Substitutions in a minibinder against a BrnT family toxin

Target, a bacterial BrnT family toxin: MKIDTLSGVVEFDWNEANITHITNHNVTPEEAEEIFSDKNNVLIEDIKHSQLERRLLIIGKTQKGRILYQIFTRRGNKIRVISSRDINRKEIKLYEKKTSRSYI

Starting binder: SDAEDEMLLMEMFVLAVRYPLFLRRVRREHPGNPNNDEFERELARINRKTLRKQLKAMRKKARGEEVDLEKIYDEYVRALERFERRVRRALQ

A model of the two together, with the target as the first chain:
């Protein structure tokens, strides 16, 4: 999928490996992409796993209201979804806090 | 700090992904809307303006000059919010 952004055309980097990984959590590629359009999504750097490659946590809601806990990385103009699953009860506070970095 | 600047750049990247996805949904739900192409052109103008500011800031930073990425971020967010309101009003 290609979209026009600040850096040019951005693609979601889907292959068998990451599609299979998220499908094991009953997440589709479409749902994983949808949460980037959630106005209330929360973006947090995953410091523990960013040593070699910058990984970020995004928590966001799909069109149908499902809230995903998703790890991704940016490689140039590609977004690579690493993992995605439903948010759990302990993590809901992260989404509801509305961190300052989601808005000014 | 450099880490804060990198996070601001990533946040702007995520915003830049959000709004084309929003317009894709608009086109899917309102395929006959005569303004759909104009919406895409306006978003592209906002993004291109912000990219030029980012590139200028990064060149200044590479020369050791101070840059204000928070100002660029704030202006981008405000422009995107105005854009989204315009789109939603046009779809009434």
């Amino acid at each position: 999928m290609k979209i026009d952004t600040l850096s040019g055309v951005v693609e979601f980097d889907w292959n068998e490996a990451n599609i299979t990984h998220i499908t094991n959590h009953n997440v589709t590629p479409e749902e994983a992409e949808e949460i980037f359009s959630d106005k209330n999504n929360v973006l947090i750097e995953d410091i523990k796993h960013s040593q070699l490659e910058r990984r970020l946590l995004i928590i966001g809601k799909t069109q149908k209201g499902r809230i995903l806990y998703q790890i991704f990385t940016r490689r140039g103009n590609k977004i690579r979804v690493i993992s995605s699953r439903d948010i759990n009860r302990k993590e809901i506070k992260l989404y509801e806090k509305k961190t300052s970095r989601s808005y000014i | 700090s450099d880490a804060e600047d990198e996070m601001l750049l990533m946040e702007m990247f995520v915003l830049a992904v959000r709004y084309p996805l929003f317009l894709r949904r608009v086109r899917r739900e309102h395929p006959g809307n005569p303004n759909n192409d104009e919406f895409e052109r306006e978003l592209a103008r906002i993004n291109r303006k912000t990219l030029r500011k980012q590139l200028k800031a990064m060149r200044k930073k590479a020369r050791g000059e101070e840059v204000d990425l928070e100002k660029i971020y704030d202006e981008y967010v405000r422009a995107l919010e105005r854009f989204e309101r315009r789109v939603r009003r046009a779809l009434q």

Nothing was measured; all structures and effects on binding are computed predictions.

1. Note on R18Y with E84N: predicted binding fell sharply. In the starting binder, R18 on helix 1 lay against target S37 and K39, and E84 on helix 3 formed a salt bridge with that lysine. The mutant could not be placed reliably on the target, so the loss of these contacts is only a possible cause. The starting binder remained the working design.

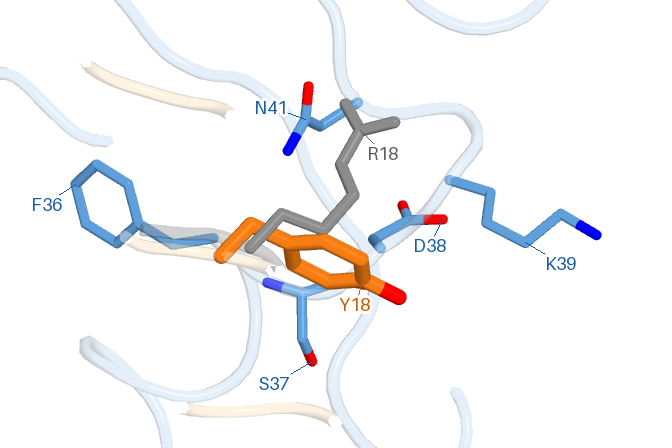
R18Y, overlaid on the earlier pose, near target S37 and K39, with the old side chain gray, the new one orange and target residues blue. Dashes in these pictures mark polar contacts in a single prediction; a bond that most other predictions lack is treated as absent in the text.

2. The predicted binding outlook for A16Y with L51G was neutral. On helix 1, A16 had touched target T5 and L6; tyrosine met L6 and V10 and hydrogen-bonded to N77 and the backbone of S7 and G8. On helix 2, G51 gave up most of leucine's contact with target L6, and the binder shifted. Gains and losses may have cancelled, and neither substitution was kept.

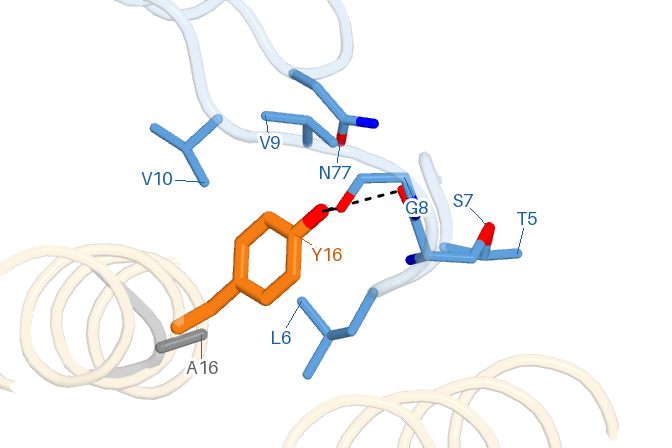
A16Y among target L6, S7, G8, V10 and N77.

3. The computed binding outcome for E6R with Y73K, relative to the working design, was a gain. On helix 1, R6 replaced a salt bridge to target R54 with a backbone hydrogen bond, bringing two positive charges close. On helix 3, K73 lost tyrosine's contacts with target Y103 and I104. These changes do not readily explain the improvement. Both substitutions were carried forward.

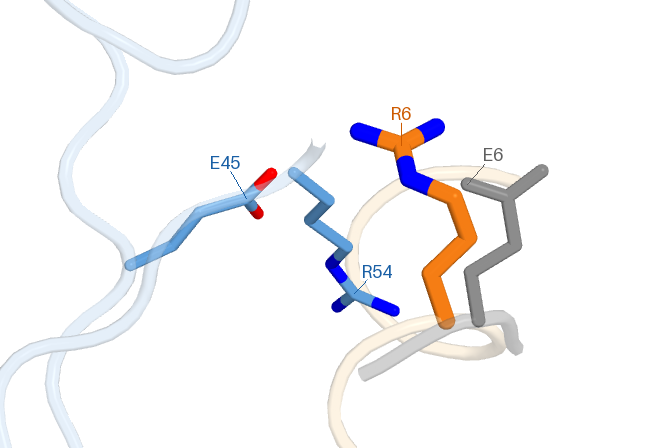
E6R beside target E45 and R54.

4. Against the target, the M10F and A16Q mutant was predicted to perform worse than the working design. On helix 1, M10 had reached target R54, L56 and F72, whereas the stiffer phenylalanine missed F72. Binder Q16 only grazed target V10, and binder R25 lost its hydrogen bond to target Q63. The added bulk apparently brought no better fit, and the pair was dropped.

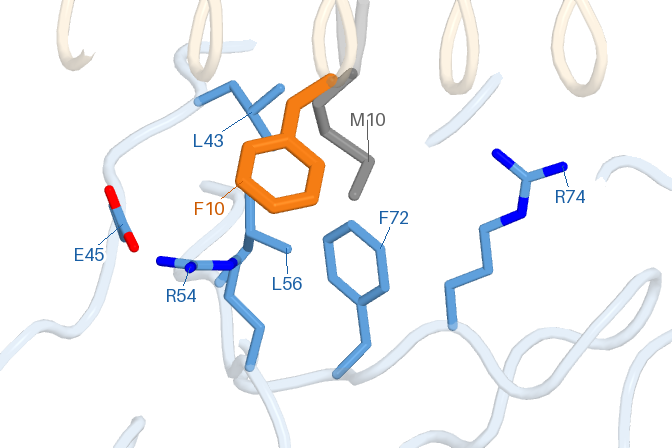
M10F near target R54, L56 and F72.

5. The binder bearing F13L and L21Y was expected to stick far less well than the working design. On helix 1, the smaller L13 retained target R74 and I79 but lost V10. Binder Y21 left leucine's site at target I3, F36 and S37 to hydrogen-bond with E34, and the binder moved. Either loss of nonpolar contact could have mattered. Neither substitution was retained.

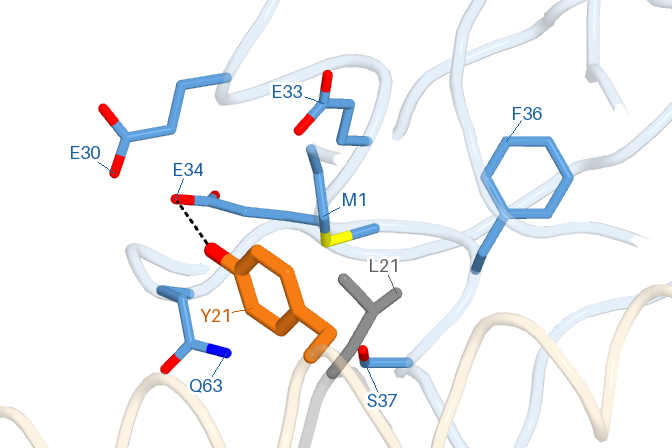
L21Y near target E34, F36 and S37.

6. The binder was altered by M7H and R24Q, and its modelled grip loosened. On helix 1, M7 had rested on target strand residues L43 and L56; the more polar histidine only brushed L43, E45 and R54. Binder Q24 kept a hydrogen bond to the backbone of target K2 but lost contact with M1. Poorer cover of the two leucines is a plausible cause. The working design was unchanged.

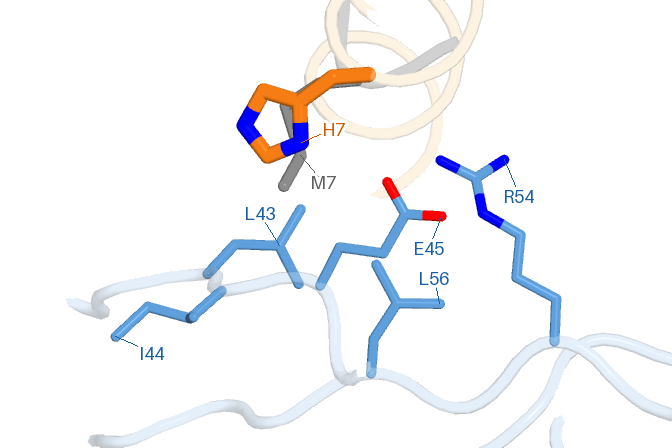
M7H beside target L43, E45, R54 and L56.

7. Note on A16V with L21F: predicted binding dropped steeply. Binder V16 settled against target T5 and L6, where alanine had only skimmed T5. Binder F21 kept target I3 and S37 and added M1 and E33, but lost F36. Both aromatic replacements of L21 accompanied large losses, suggesting that leucine fitted better, although neither was tested alone. The pair was discarded.

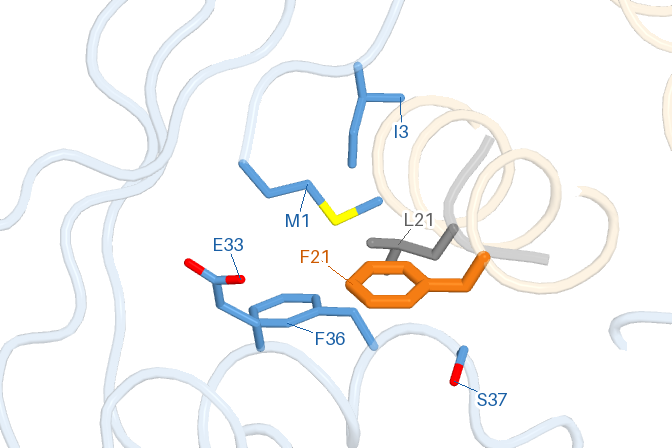
L21F among target M1, I3, E33, F36 and S37.

8. For A44I with L51R, the computed binding outlook was about neutral. Both lay on helix 2. I44 came just within reach of target D4, while R51 traded leucine's contact with target L6 for glancing ones with L6 and S7. Binder T50 picked up target L6, perhaps compensating. Neither substitution was adopted.

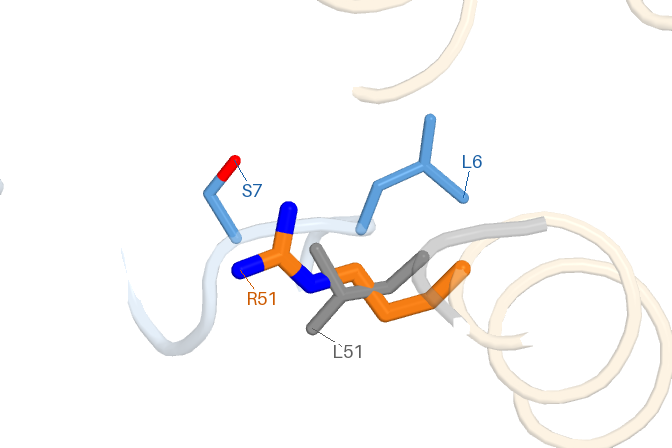
L51R beside target L6 and S7.

9. The predicted binding outcome for M7F with R18H was a large loss against the working design. Binder F7 lay along target L43, I44 and E45 but no longer reached L56. Binder H18 stayed against target S37 and K39 and hydrogen-bonded to the backbone of F36 and S37. Those bonds may not have offset the loss of methionine's fit or arginine's reach and charge. The mutant was set aside.

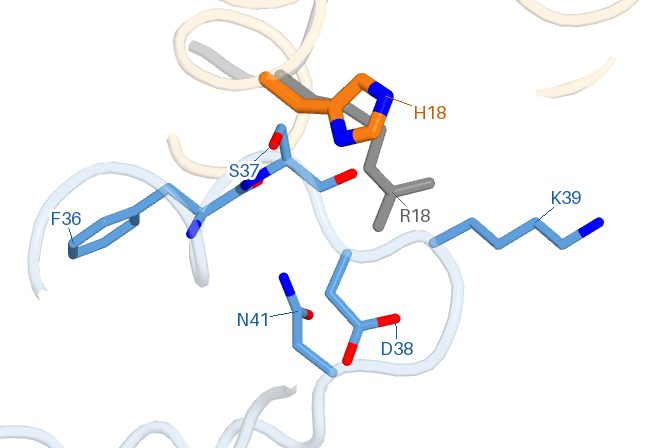
R18H near target F36, S37 and K39.

10. The V17I and R24N mutant performed worse than the working design in predicted binding. On helix 1, I17 met the same hydrophobic target residues as valine, F36 and I79, so its extra carbon found no new partner. The short binder N24 lost the hydrogen bond to the backbone of target K2 and scarcely reached M1. The two effects could not be separated, and neither substitution was kept.

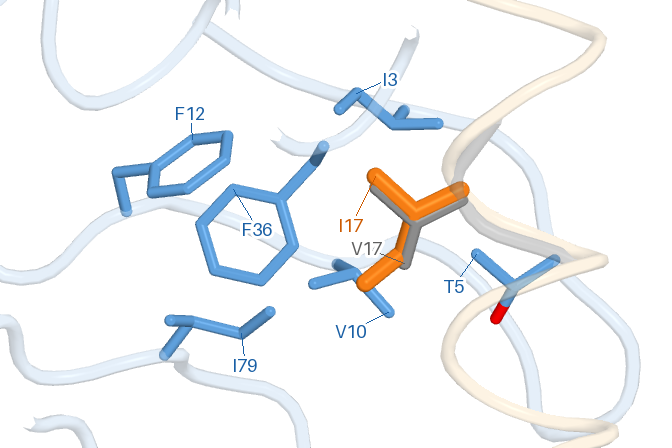
V17I near target F36 and I79.

11. The binder bearing M10A and L51G was predicted to stick better than the working design. Binder A10 kept target L56 while giving up R54 and F72. G51 largely released target L6, but binder T50 and Q54 closed against it. Smaller side chains may have let the helices settle differently, though L51G had brought no net gain alongside A16Y. Both substitutions joined the working design.

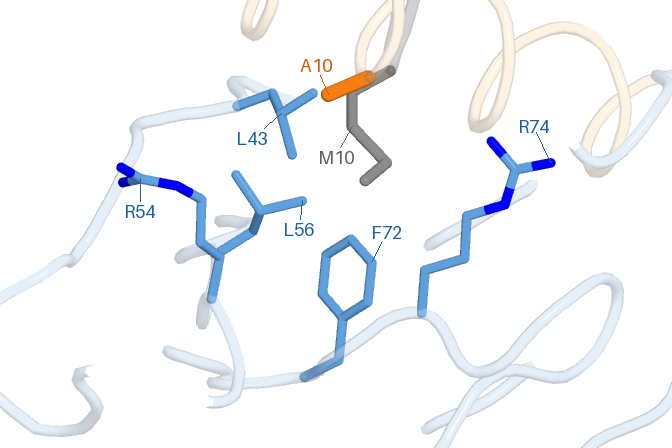
M10A near target R54, L56 and F72.

12. The binder was altered by F13Q and Q54W, which loosened its predicted grip. Binder F13 had lain against target R74, N77 and I79; glutamine instead hydrogen-bonded to T5. On helix 2, W54 lost glutamine's contact with target L6, and the binder changed position. As with F13L, the result was consistent with a need for the ring at position 13. The pair was dropped.

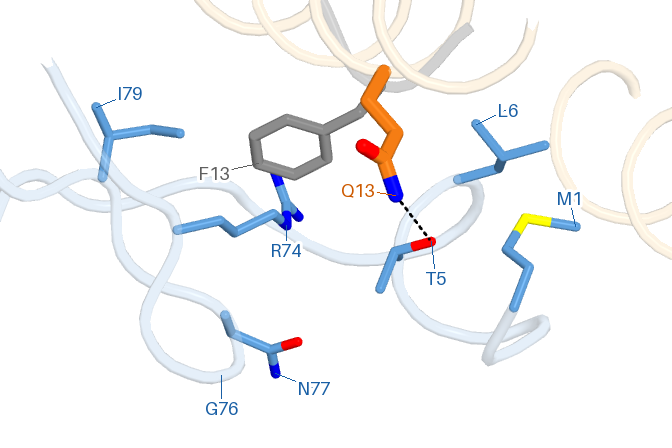
F13Q among target T5, R74, N77 and I79.

13. Note on E11L with N47W: computed binding went down markedly. L11 on helix 1 gained target I104, and W47 on helix 2 pressed against target L6, which asparagine had only grazed. However, binder A16, T50 and Q54 all lost that leucine, suggesting that the bulky indole displaced the target loop from its other partners. The working design stood.

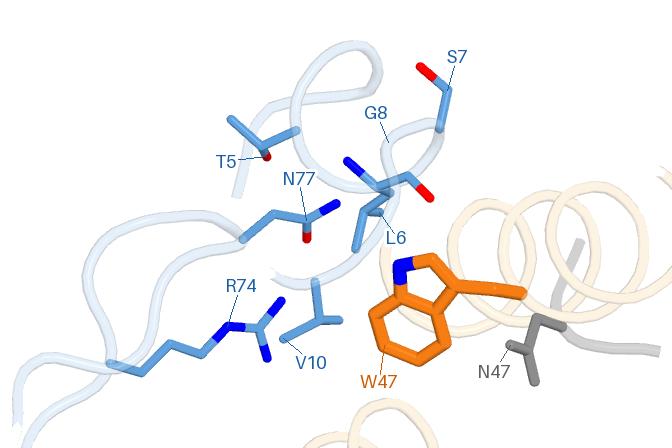
N47W beside target T5, L6 and S7.

14. The modelled binding outlook for R24I with E84D was neutral. Binder R24, by then hydrogen-bonded to the backbone of target V10, gave way to an isoleucine with no stable contact. The shorter D84 preserved the salt bridge to target K39, and binder E81 gained target I104. Either acid therefore seemed adequate at position 84, and R24 appeared dispensable here. Neither substitution was carried forward.

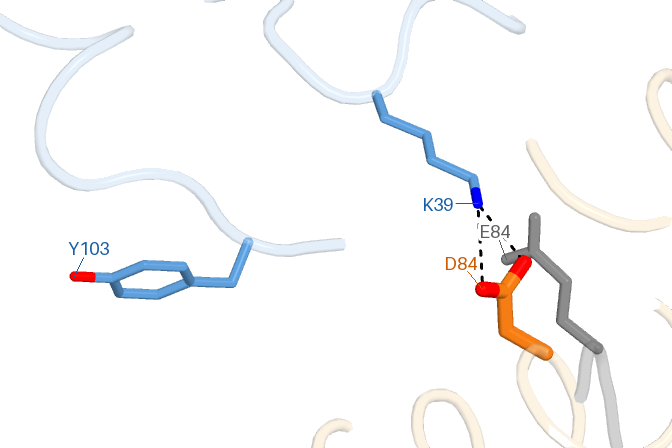
E84D near target K39 and Y103.

15. The expected binding outcome for R6G with N47M was a loss. In the working design, R6 lay against target R54 and formed a salt bridge with E45; glycine did neither, and it also tends to destabilize helices. Binder M47 reached target G8, while binder A16 lost target L6. Either substitution could have contributed, and both were discarded.

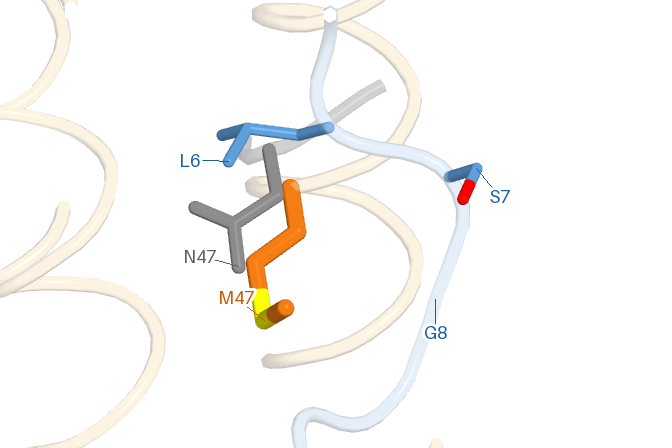
N47M beside target L6, S7 and G8.

16. Against the target, the N47T and L55A mutant was predicted to outperform the working design. On helix 2, T47 nestled against target T5 and L6, where asparagine had only brushed L6 and S7, and A55 shed a marginal contact with target I3. The binder shifted, bringing its M12 onto target L6 and its F13 and A16 onto target T5. Compact threonine may have suited this loop better than tryptophan or methionine, although L55A could share the credit. Both were kept.

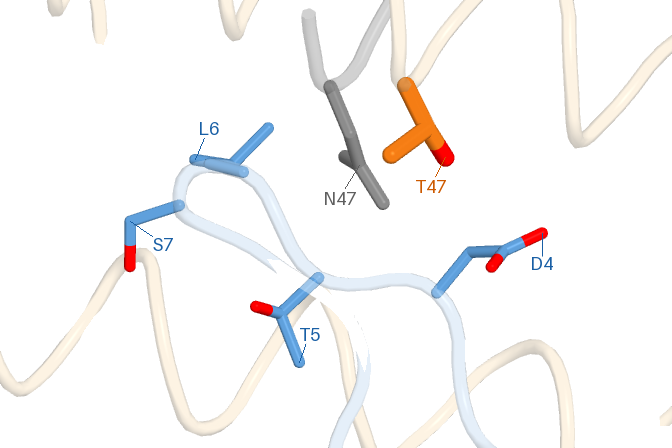
N47T beside target D4, T5, L6 and S7.

The best design overall carried E6R, M10A, N47T, L51G, L55A and Y73K. It had a confidently modelled interface and was predicted to bind far better than the starting binder.

Final binder: SDAEDRMLLAEMFVLAVRYPLFLRRVRREHPGNPNNDEFERELARITRKTGRKQAKAMRKKARGEEVDLEKIKDEYVRALERFERRVRRALQ

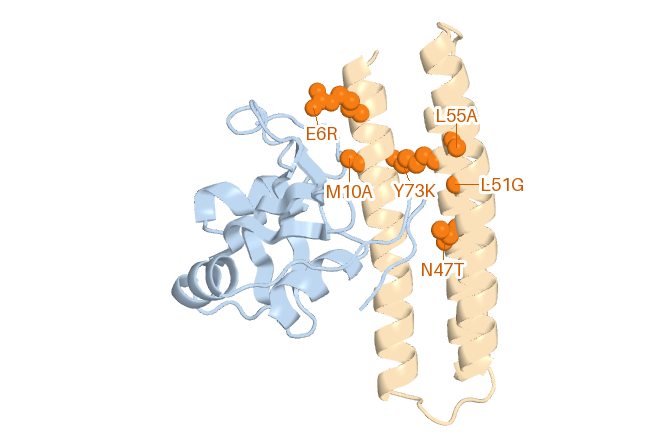
The final complex, with the target pale blue, the binder pale orange and side chains that differ from the start as orange spheres.

The predictions favored a largely hydrophobic face on binder helix 1: flexible M7 and small V14 against target L43, aromatic F13 against target V10, R74 and I79, and V17 against target I3, F36 and I79. Leucine appeared preferable at binder position 21, although its contacts had faded in the final pose. Around this face, they favored binder R6 opposite target E45, R18 by target S37, K39 and N41, and an acid at position 84 for target K39. The target's T5 and L6 loop was best accommodated by compact T47, supported by binder M12, A16, T50, Q54 and Y76. Small residues at binder positions 10, 51 and 55 accompanied gains.

The predictions disfavored rings at binder positions 7, 10, 18 and 21, long or bulky side chains at 47, glycine at 6 and removal of the ring at 13. Because all substitutions came in pairs, each single-position preference remains an inference.